Editing an antibody Fv against a cupin domain-containing protein

The target is a cupin domain-containing protein from Bacillota.

Target sequence: MENVKYVGKIDELPLIDCSEFIKGAEKRIIFGPGRFWDTHVMRCFKLAPGSVAPENQHPWEHQALCVGGKGKFVIGDTEYDIAGGSYMFVPGNIPHTFWNTSETEQLVIICIVPKEGDVNPLTASPEQKKFSFC

Starting Fv, numbered sequentially along each chain: VH: QVQLQESGPGLVKPSQTLSLTCSFSGFSLNTEEIAIGWIRQPSGKGLEWLAHILGDGETMYNPSLKSRLTISKDTSKNQVSLKITSVTAADTAVYFCARVTTETVAFDSWGQGTLVTVSS VL: DIQMTQSTSSLSASVGDRVTITCRASQSVYGWFNWYQQKPGKAVKLLIYWAKTLHSGVPSRFSGSGSGTDYTLTISSLQQEDFATYFCQQTWDFPWTFGQGTKLEIK

This is the structural model for those sequences.
Amino acid sequence: MENVKYVGKIDELPLIDCSEFIKGAEKRIIFGPGRFWDTHVMRCFKLAPGSVAPENQHPWEHQALCVGGKGKFVIGDTEYDIAGGSYMFVPGNIPHTFWNTSETEQLVIICIVPKEGDVNPLTASPEQKKFSFC
Amino acid sequence: QVQLQESGPGLVKPSQTLSLTCSFSGFSLNTEEIAIGWIRQPSGKGLEWLAHILGDGETMYNPSLKSRLTISKDTSKNQVSLKITSVTAADTAVYFCARVTTETVAFDSWGQGTLVTVSS
Amino acid sequence: DIQMTQSTSSLSASVGDRVTITCRASQSVYGWFNWYQQKPGKAVKLLIYWAKTLHSGVPSRFSGSGSGTDYTLTISSLQQEDFATYFCQQTWDFPWTFGQGTKLEIK
Repeated sequence: MENVKYVGKIDELPLIDCSEFIKGAEKRIIFGPGRFWDTHVMRCFKLAPGSVAPENQHPWEHQALCVGGKGKFVIGDTEYDIAGGSYMFVPGNIPHTFWNTSETEQLVIICIVPKEGDVNPLTASPEQKKFSFC
Repeated sequence: QVQLQESGPGLVKPSQTLSLTCSFSGFSLNTEEIAIGWIRQPSGKGLEWLAHILGDGETMYNPSLKSRLTISKDTSKNQVSLKITSVTAADTAVYFCARVTTETVAFDSWGQGTLVTVSS
Repeated sequence: DIQMTQSTSSLSASVGDRVTITCRASQSVYGWFNWYQQKPGKAVKLLIYWAKTLHSGVPSRFSGSGSGTDYTLTISSLQQEDFATYFCQQTWDFPWTFGQGTKLEIK
């Protein structure tokens, strides 16, 4: 019975196409409810060259790591350079945005939110999905 | 191995209540990550989503039918039930139950379906 | 309600053909989109979820593409067992809705 993998590869996880919300973005859920973590969701985002995450603001926090590539991250009024090895914390209710500054490489970010920051797709409204899924 | 099997009355008279049961095995319906839904198909026509119930008991209903539908589960028996009240000929269809999960948001395992005919 | 339209209700093809089946949503469904296969006397099978992701056990000749309102299922080299009815589905908004189906028949 091979139903539980404690170790695996992110690229083998189901692809969720977020390109309608973040142009050129791929999303994969690493951990979350039903996958080893009941209270939080760990997501992997791969952003194509030139991808821009629209400005967002919400009550929950982000804890994030840049795994590879390069980009910029704005938290409140402050802009930061990010690259592989960078970590980012977005406090609740603070406007934030980020984008890939490379013309050739993907920006790869691991992002952790509480479970309300990645809503249940079996019950969520379109509005909840736009704010809380990607 | 995931399996789902529908059972129903075959024939129901107009104005009566249609009751359907989905018996399943190979997974547990005990978390918000998994749901069982009901889909129907009138003869020669497309598929219509009716309702689904999550392992935590939360339910979603097709709004056009919500006043007539009740979905419930009996976790101890690995069963999900659907009731449709005040049936008419328009409720004649093959009824399927199927599993959906938060990972795919797709019905990844279906029963074989059961025909229900509403006729005088 | 989001209407899902498969413009072709029936399509004839031969073994070995490349076949495309299209589905249009009445508004954007943002990739919350699935393809299913139905054969008489058999359980419905999931083929593609999240618009482009091939479900486990589905042959690699099947692929999904599209975004927004326009989605396509492609069978690269049709096999005898692929003659069936194919349905699209959106899960962006309730009620979840299906296309009317495209029946793929032997030419």

All structures and binding outcomes here are computed predictions, not measurements.

1. What happens on changing light tryptophan 32 to phenylalanine, in CDR-L1? Predicted affinity is higher, and this design becomes the baseline. Tryptophan lies against target Pro121, Lys129 and Phe133, while phenylalanine keeps only Lys129 and Phe133. The smaller aromatic ring may fit more comfortably, though the contacts alone do not explain the gain.

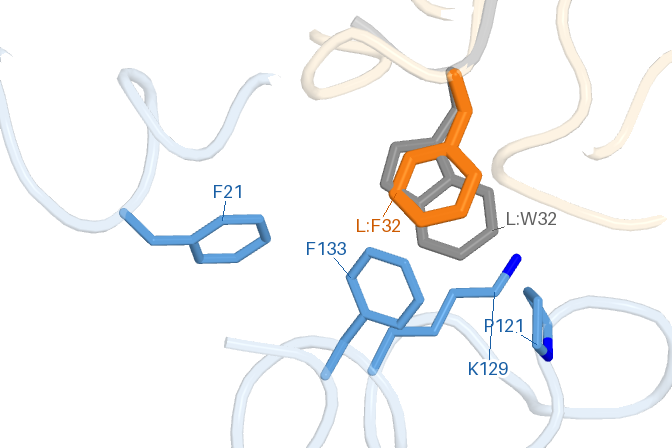
Light tryptophan 32 to phenylalanine, with the old side chain gray, the new one orange, and target Phe21, Pro121, Lys129 and Phe133 blue. Each close-up shows one of several predicted models, with close polar atoms joined by dashes; a bond that most other predictions lack is treated as absent in the text.

2. Does shortening heavy glutamate 33 to aspartate, in CDR-H1, make a difference? Predicted affinity is about the same, so the baseline stands. The shorter acid keeps target Gly34 but no longer reaches Pro33, and heavy Thr31 also settles against Gly34. These shifts may offset each other.

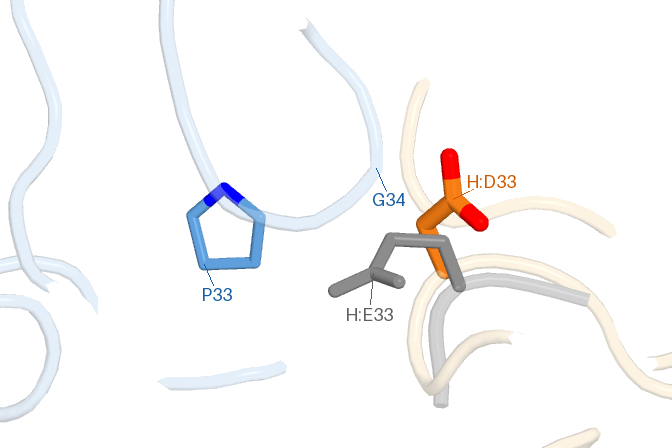
Heavy glutamate 33 to aspartate, beside target Pro33 and Gly34.

3. How does the design respond to changing light threonine 91 to aspartate, in CDR-L3? The modelled interaction holds steady, and the edit is dropped. Either residue hydrogen-bonds to target Lys129 through its own backbone, which may be why the new charge adds little. Elsewhere, heavy Leu54 loses touch with target Leu122.

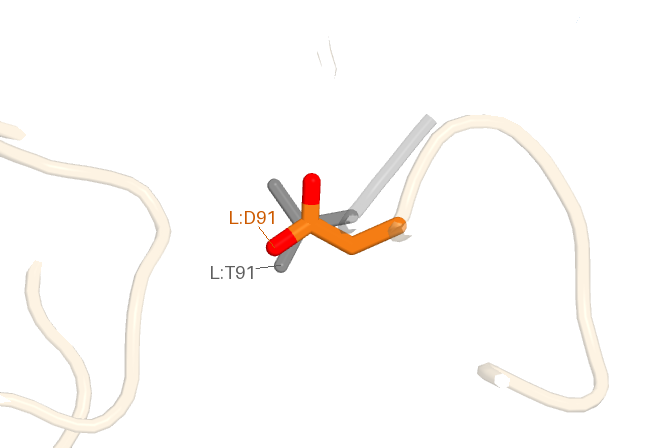
Light threonine 91 to aspartate, with no target residue near enough to draw.

4. What about changing heavy leucine 54 to aspartate, in CDR-H2? Predicted binding is essentially unchanged, and leucine stays. It rests against target Leu122 and Thr123, whereas aspartate finds no lasting partner. This particular nonpolar contact therefore seems to contribute little.

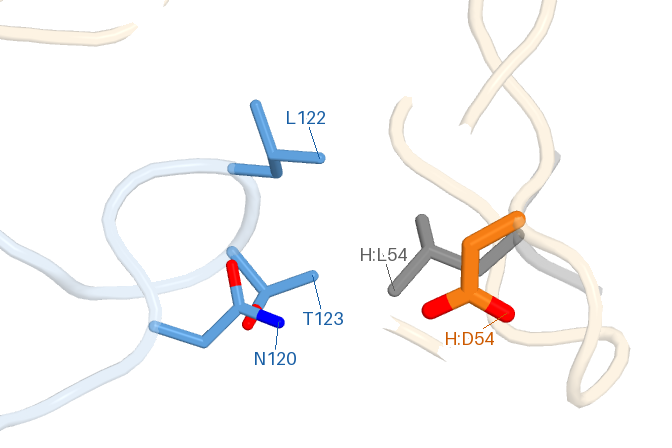
Heavy leucine 54 to aspartate, near target Asn120, Leu122 and Thr123.

5. Does removing a CDR-H1 charge, by changing heavy glutamate 32 to asparagine, matter? Expected affinity stays level, and the baseline is kept. The hydrogen bond from this residue's backbone to target Asn120 survives, as it needs no particular side chain. Heavy Glu33, light Tyr30 and light Trp50 part from target Gly34, Glu20 and Ile16 respectively, at no evident net cost.

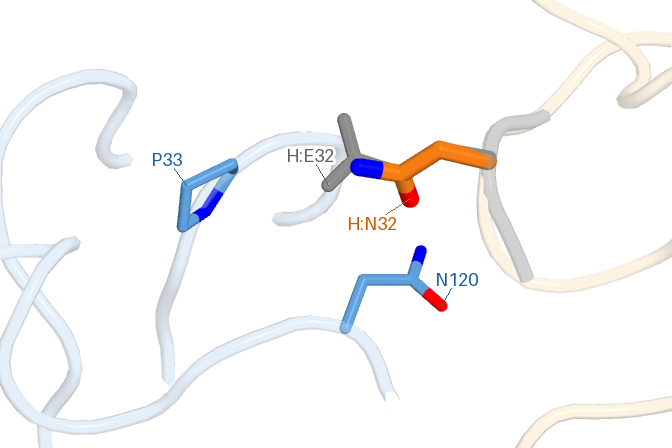
Heavy glutamate 32 to asparagine, with the old binder laid onto the new pose, near target Pro33 and Asn120.

6. What follows from changing heavy glutamate 103 to glutamine, in CDR-H3? The edit is predicted to strengthen binding and joins the baseline. Both side chains touch target Pro14, and heavy Thr31 gains contact with target Gly34. A neutral amide plausibly suits a spot beside proline better, since shielding a charge from water is costly.

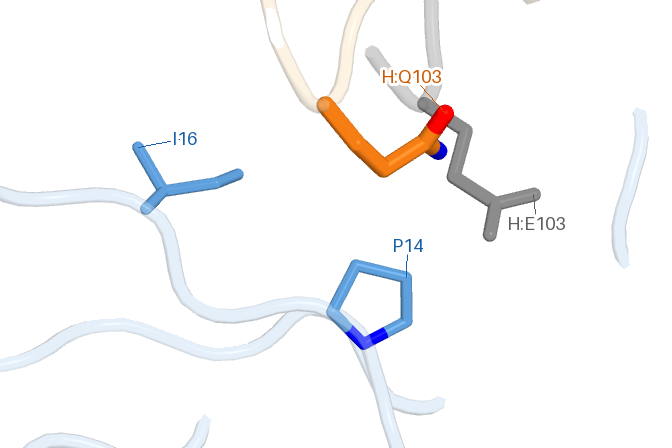
Heavy glutamate 103 to glutamine, beside target Pro14 and Ile16.

7. How does a larger ring fare in CDR-H2, on changing heavy histidine 52 to tyrosine? The modelled interface is about as good as before, so histidine remains. Both residues hydrogen-bond to the backbone of target Leu122. Tyrosine also leans on that leucine, but heavy Leu54 stops doing so, suggesting that one contact simply replaces another.

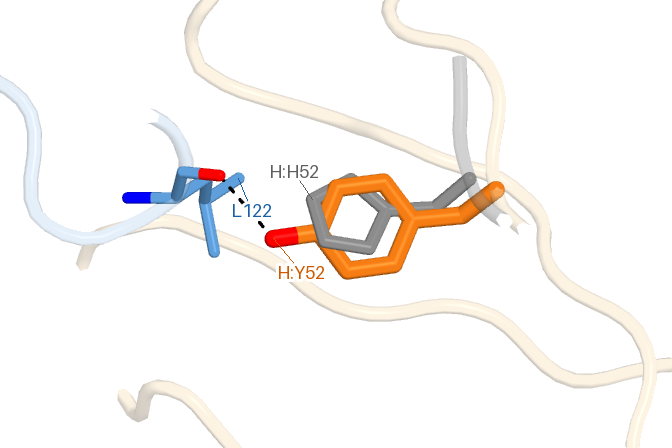
Heavy histidine 52 to tyrosine, beside target Leu122.

8. What is the effect of changing light tryptophan 92 to glutamine, in CDR-L3? Predicted affinity is far lower, and the edit is discarded. Tryptophan spreads across target Phe21, Pro126, Lys129 and Lys130. Glutamine retains only the Pro126 contact and the bond from its own backbone to Lys129, and light Tyr30 also loses target Lys130. Lysines have long hydrocarbon stems, which a broad ring probably covers much better than a polar amide can.

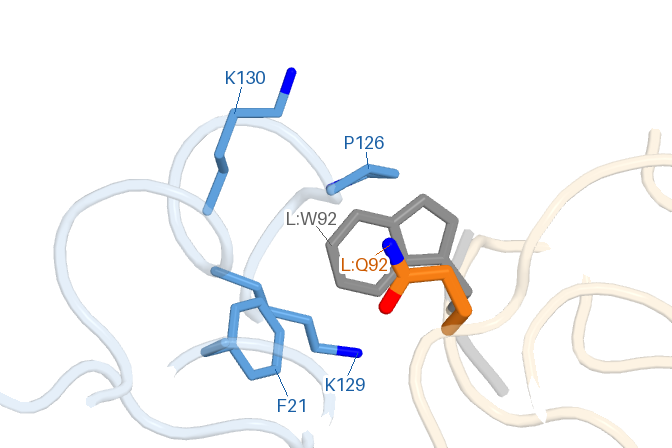
Light tryptophan 92 to glutamine, among target Phe21, Pro126, Lys129 and Lys130.

9. Does changing heavy threonine 31 to asparagine, in CDR-H1, shift the prediction? Computed affinity hardly moves, and threonine is retained. Each of these small polar residues meets target Gly34, which has no side chain and seems to offer little reason to prefer either.

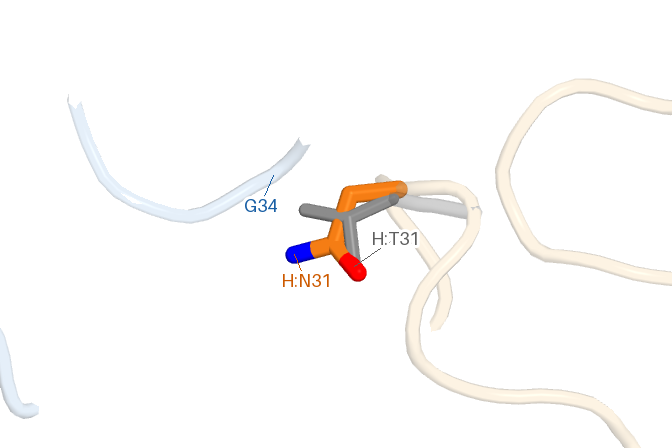
Heavy threonine 31 to asparagine, beside target Gly34.

10. What does changing heavy glutamate 33 to aspartate do on the present baseline? The modelled interaction gets stronger, and the edit is carried forward. Here glutamate lies against target Arg35, while aspartate sits against Gly34, and neighbouring heavy Glu32 gains a salt bridge to target Lys115. The shorter acid may let CDR-H1 settle differently. The same edit is neutral in round 2, without heavy Gln103, so its value appears to depend on context.

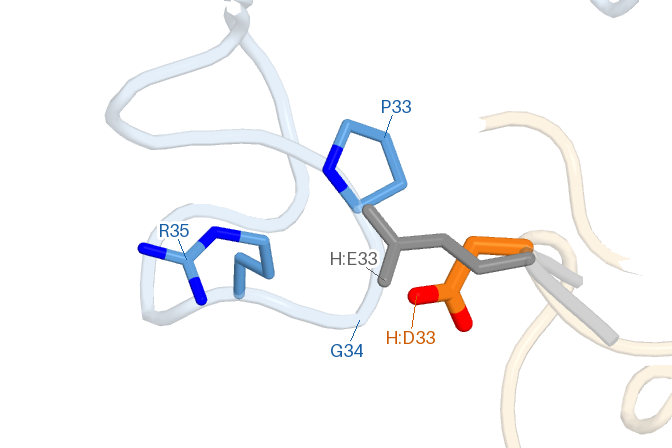
Heavy glutamate 33 to aspartate, near target Pro33, Gly34 and Arg35.

11. What if four light edits come together: threonine 53 to serine in CDR-L2, and tryptophan 92 to phenylalanine, aspartate 93 to glutamate and phenylalanine 94 to glutamine in CDR-L3? The set is expected to enhance affinity, and all four enter the baseline. Light Ser53 hydrogen-bonds to the backbone of target Leu15, where threonine has no stable contact. Light Phe92 gives up target Phe21 but still covers Pro126, Lys129 and Lys130, and light Glu93 keeps aspartate's contact with Pro126. Light Gln94 trades packing against target Leu122 and Thr123 for a hydrogen bond to the Leu122 backbone. Farther off, heavy Val2 and Gly26 engage target Glu2, and heavy Gln103 bonds to the backbone of target Ile29. The salt bridge to target Lys115 disappears, as does a contact between light Phe32 and target Phe21. No single edit can take the credit.

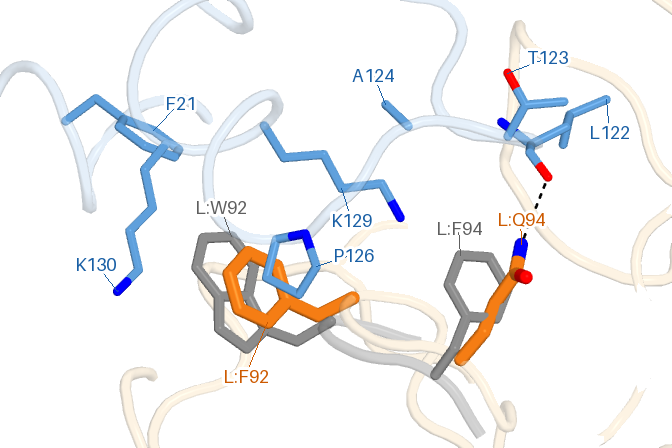
Light tryptophan 92 to phenylalanine and phenylalanine 94 to glutamine, with target residues including Phe21, Leu122, Thr123, Pro126, Lys129 and Lys130.

12. How does shortening heavy glutamate 32 to aspartate, in CDR-H1, turn out? The modelled interface deteriorates, so glutamate stays. Aspartate preserves the bond from its backbone to target Asn120 but loses target Pro33, which heavy Asp33 picks up. Light Phe32 regains target Phe21, while heavy Gln103 and Thr104 lose target Ile29 and Pro14 respectively. Length alone is an unlikely cause, since the similarly short asparagine is tolerated on the baseline of round 5. A charge held closer to the backbone may be the difficulty.

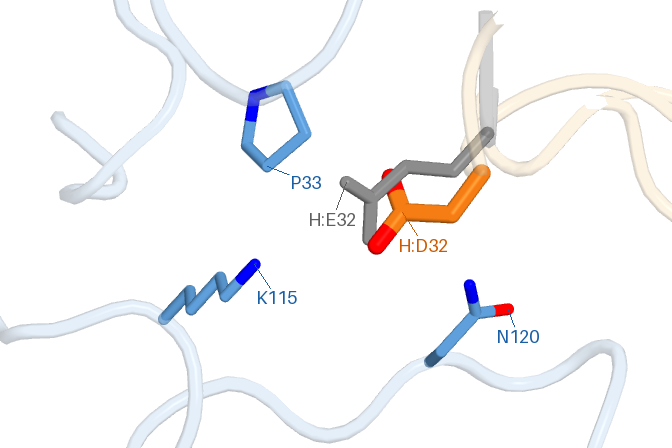
Heavy glutamate 32 to aspartate, near target Pro33, Lys115 and Asn120.

13. Does the kind of positive side chain matter, on changing heavy arginine 99 to lysine in CDR-H3? Predicted affinity is much the same, and the baseline keeps arginine. Its salt bridge to target Glu2 vanishes with lysine, along with the contacts that heavy Val2 and Gly26 make there. This hold on the target's N-terminus seems to be worth little.

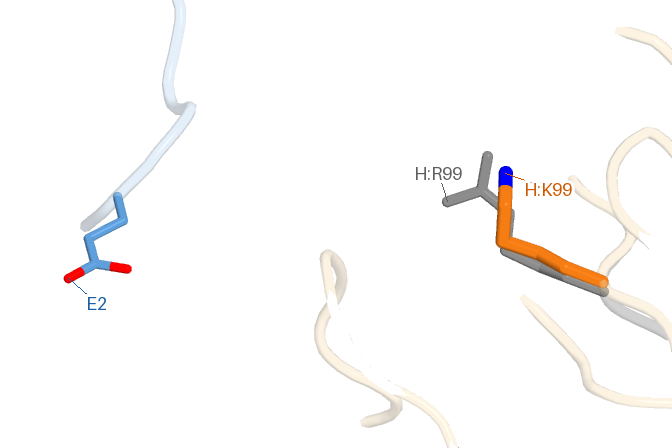
Heavy arginine 99 to lysine, beside target Glu2.

14. What comes of changing light phenylalanine 92 to histidine, in CDR-L3? The edit is predicted to weaken binding greatly and is not kept. Histidine holds on to target Pro126, and its backbone still bonds to Lys129, but it no longer lies against Lys129 or Lys130. Heavy Val2 also loses target Glu2, and heavy Gln103 loses target Ile29 and Arg35. Together with round 8, this suggests that the site needs a large, mostly nonpolar ring, and that histidine's is too small or too polar.

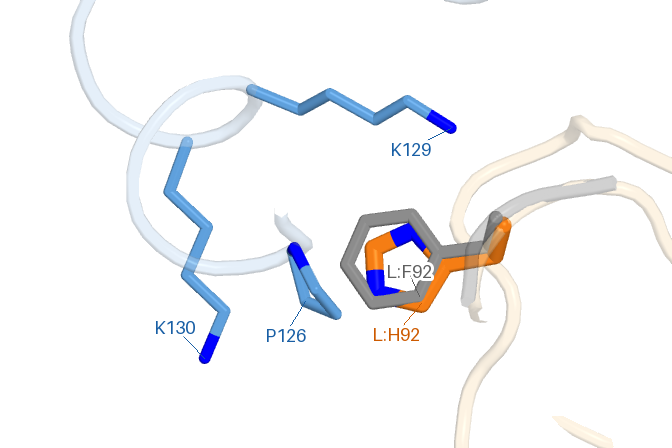
Light phenylalanine 92 to histidine, among target Pro126, Lys129 and Lys130.

15. How does CDR-L2 take a change of light serine 53 to tyrosine? It is expected to reduce affinity, so serine remains. Tyrosine gives up the hydrogen bond to the backbone of target Leu15, instead resting against Leu15 and Asp17 and bonding to Asp17. Light Phe32 and Trp50 gain target Phe21 and Asp17 respectively. The heavy chain releases target Glu2, though round 13 suggests that costs little. The bulky ring may displace the Fv, or the lost bond may outweigh the added contacts.

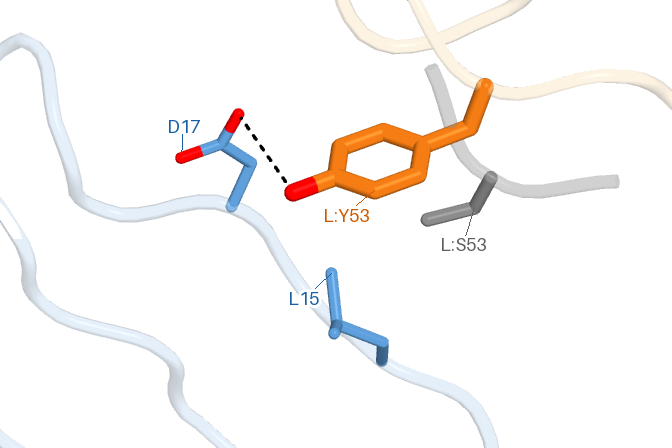
Light serine 53 to tyrosine, beside target Leu15 and Asp17.

The best design overall comes from round 11, and its predicted affinity is far higher than that of the starting Fv. It carries heavy Asp33 and Gln103 with light Phe32, Ser53, Phe92, Glu93 and Gln94, and its interface is modelled with confidence.

Final sequence: VH: QVQLQESGPGLVKPSQTLSLTCSFSGFSLNTEDIAIGWIRQPSGKGLEWLAHILGDGETMYNPSLKSRLTISKDTSKNQVSLKITSVTAADTAVYFCARVTTQTVAFDSWGQGTLVTVSS VL: DIQMTQSTSSLSASVGDRVTITCRASQSVYGFFNWYQQKPGKAVKLLIYWAKSLHSGVPSRFSGSGSGTDYTLTISSLQQEDFATYFCQQTFEQPWTFGQGTKLEIK

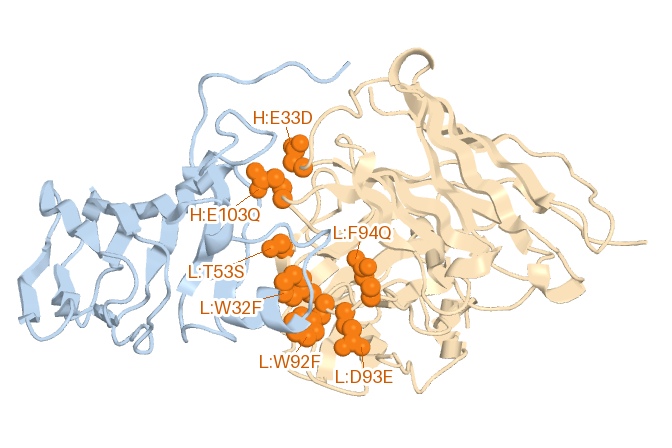
The whole final complex, with the target pale blue, the binder pale orange, and side chains that differ from the start as orange spheres.

What does this target want from a binder? The predictions most clearly favor phenylalanine or tryptophan at light 92, against the helical patch of target Pro126, Lys129 and Lys130. Light Tyr30, Phe32 and Trp50 extend that aromatic surface to target Phe21, Phe133 and Ile16, with phenylalanine preferred to tryptophan at light 32. Heavy Val100, Thr102 and Val105 and light Trp96 cover target Pro121 and Leu122, although no round tests them.

The predictions also favor neutral glutamine at heavy 103 beside target Pro14, glutamate over aspartate at heavy 32, and aspartate at heavy 33 once heavy Gln103 is present. Light Ser53 and Gln94, which bond to the target's backbone, are supported as part of a group of edits. The contacts of heavy Leu54 and Arg99 appear dispensable. The choices to avoid, according to the predictions, are tyrosine at light 53, aspartate at heavy 32 and, above all, a polar side chain such as glutamine or histidine at light 92.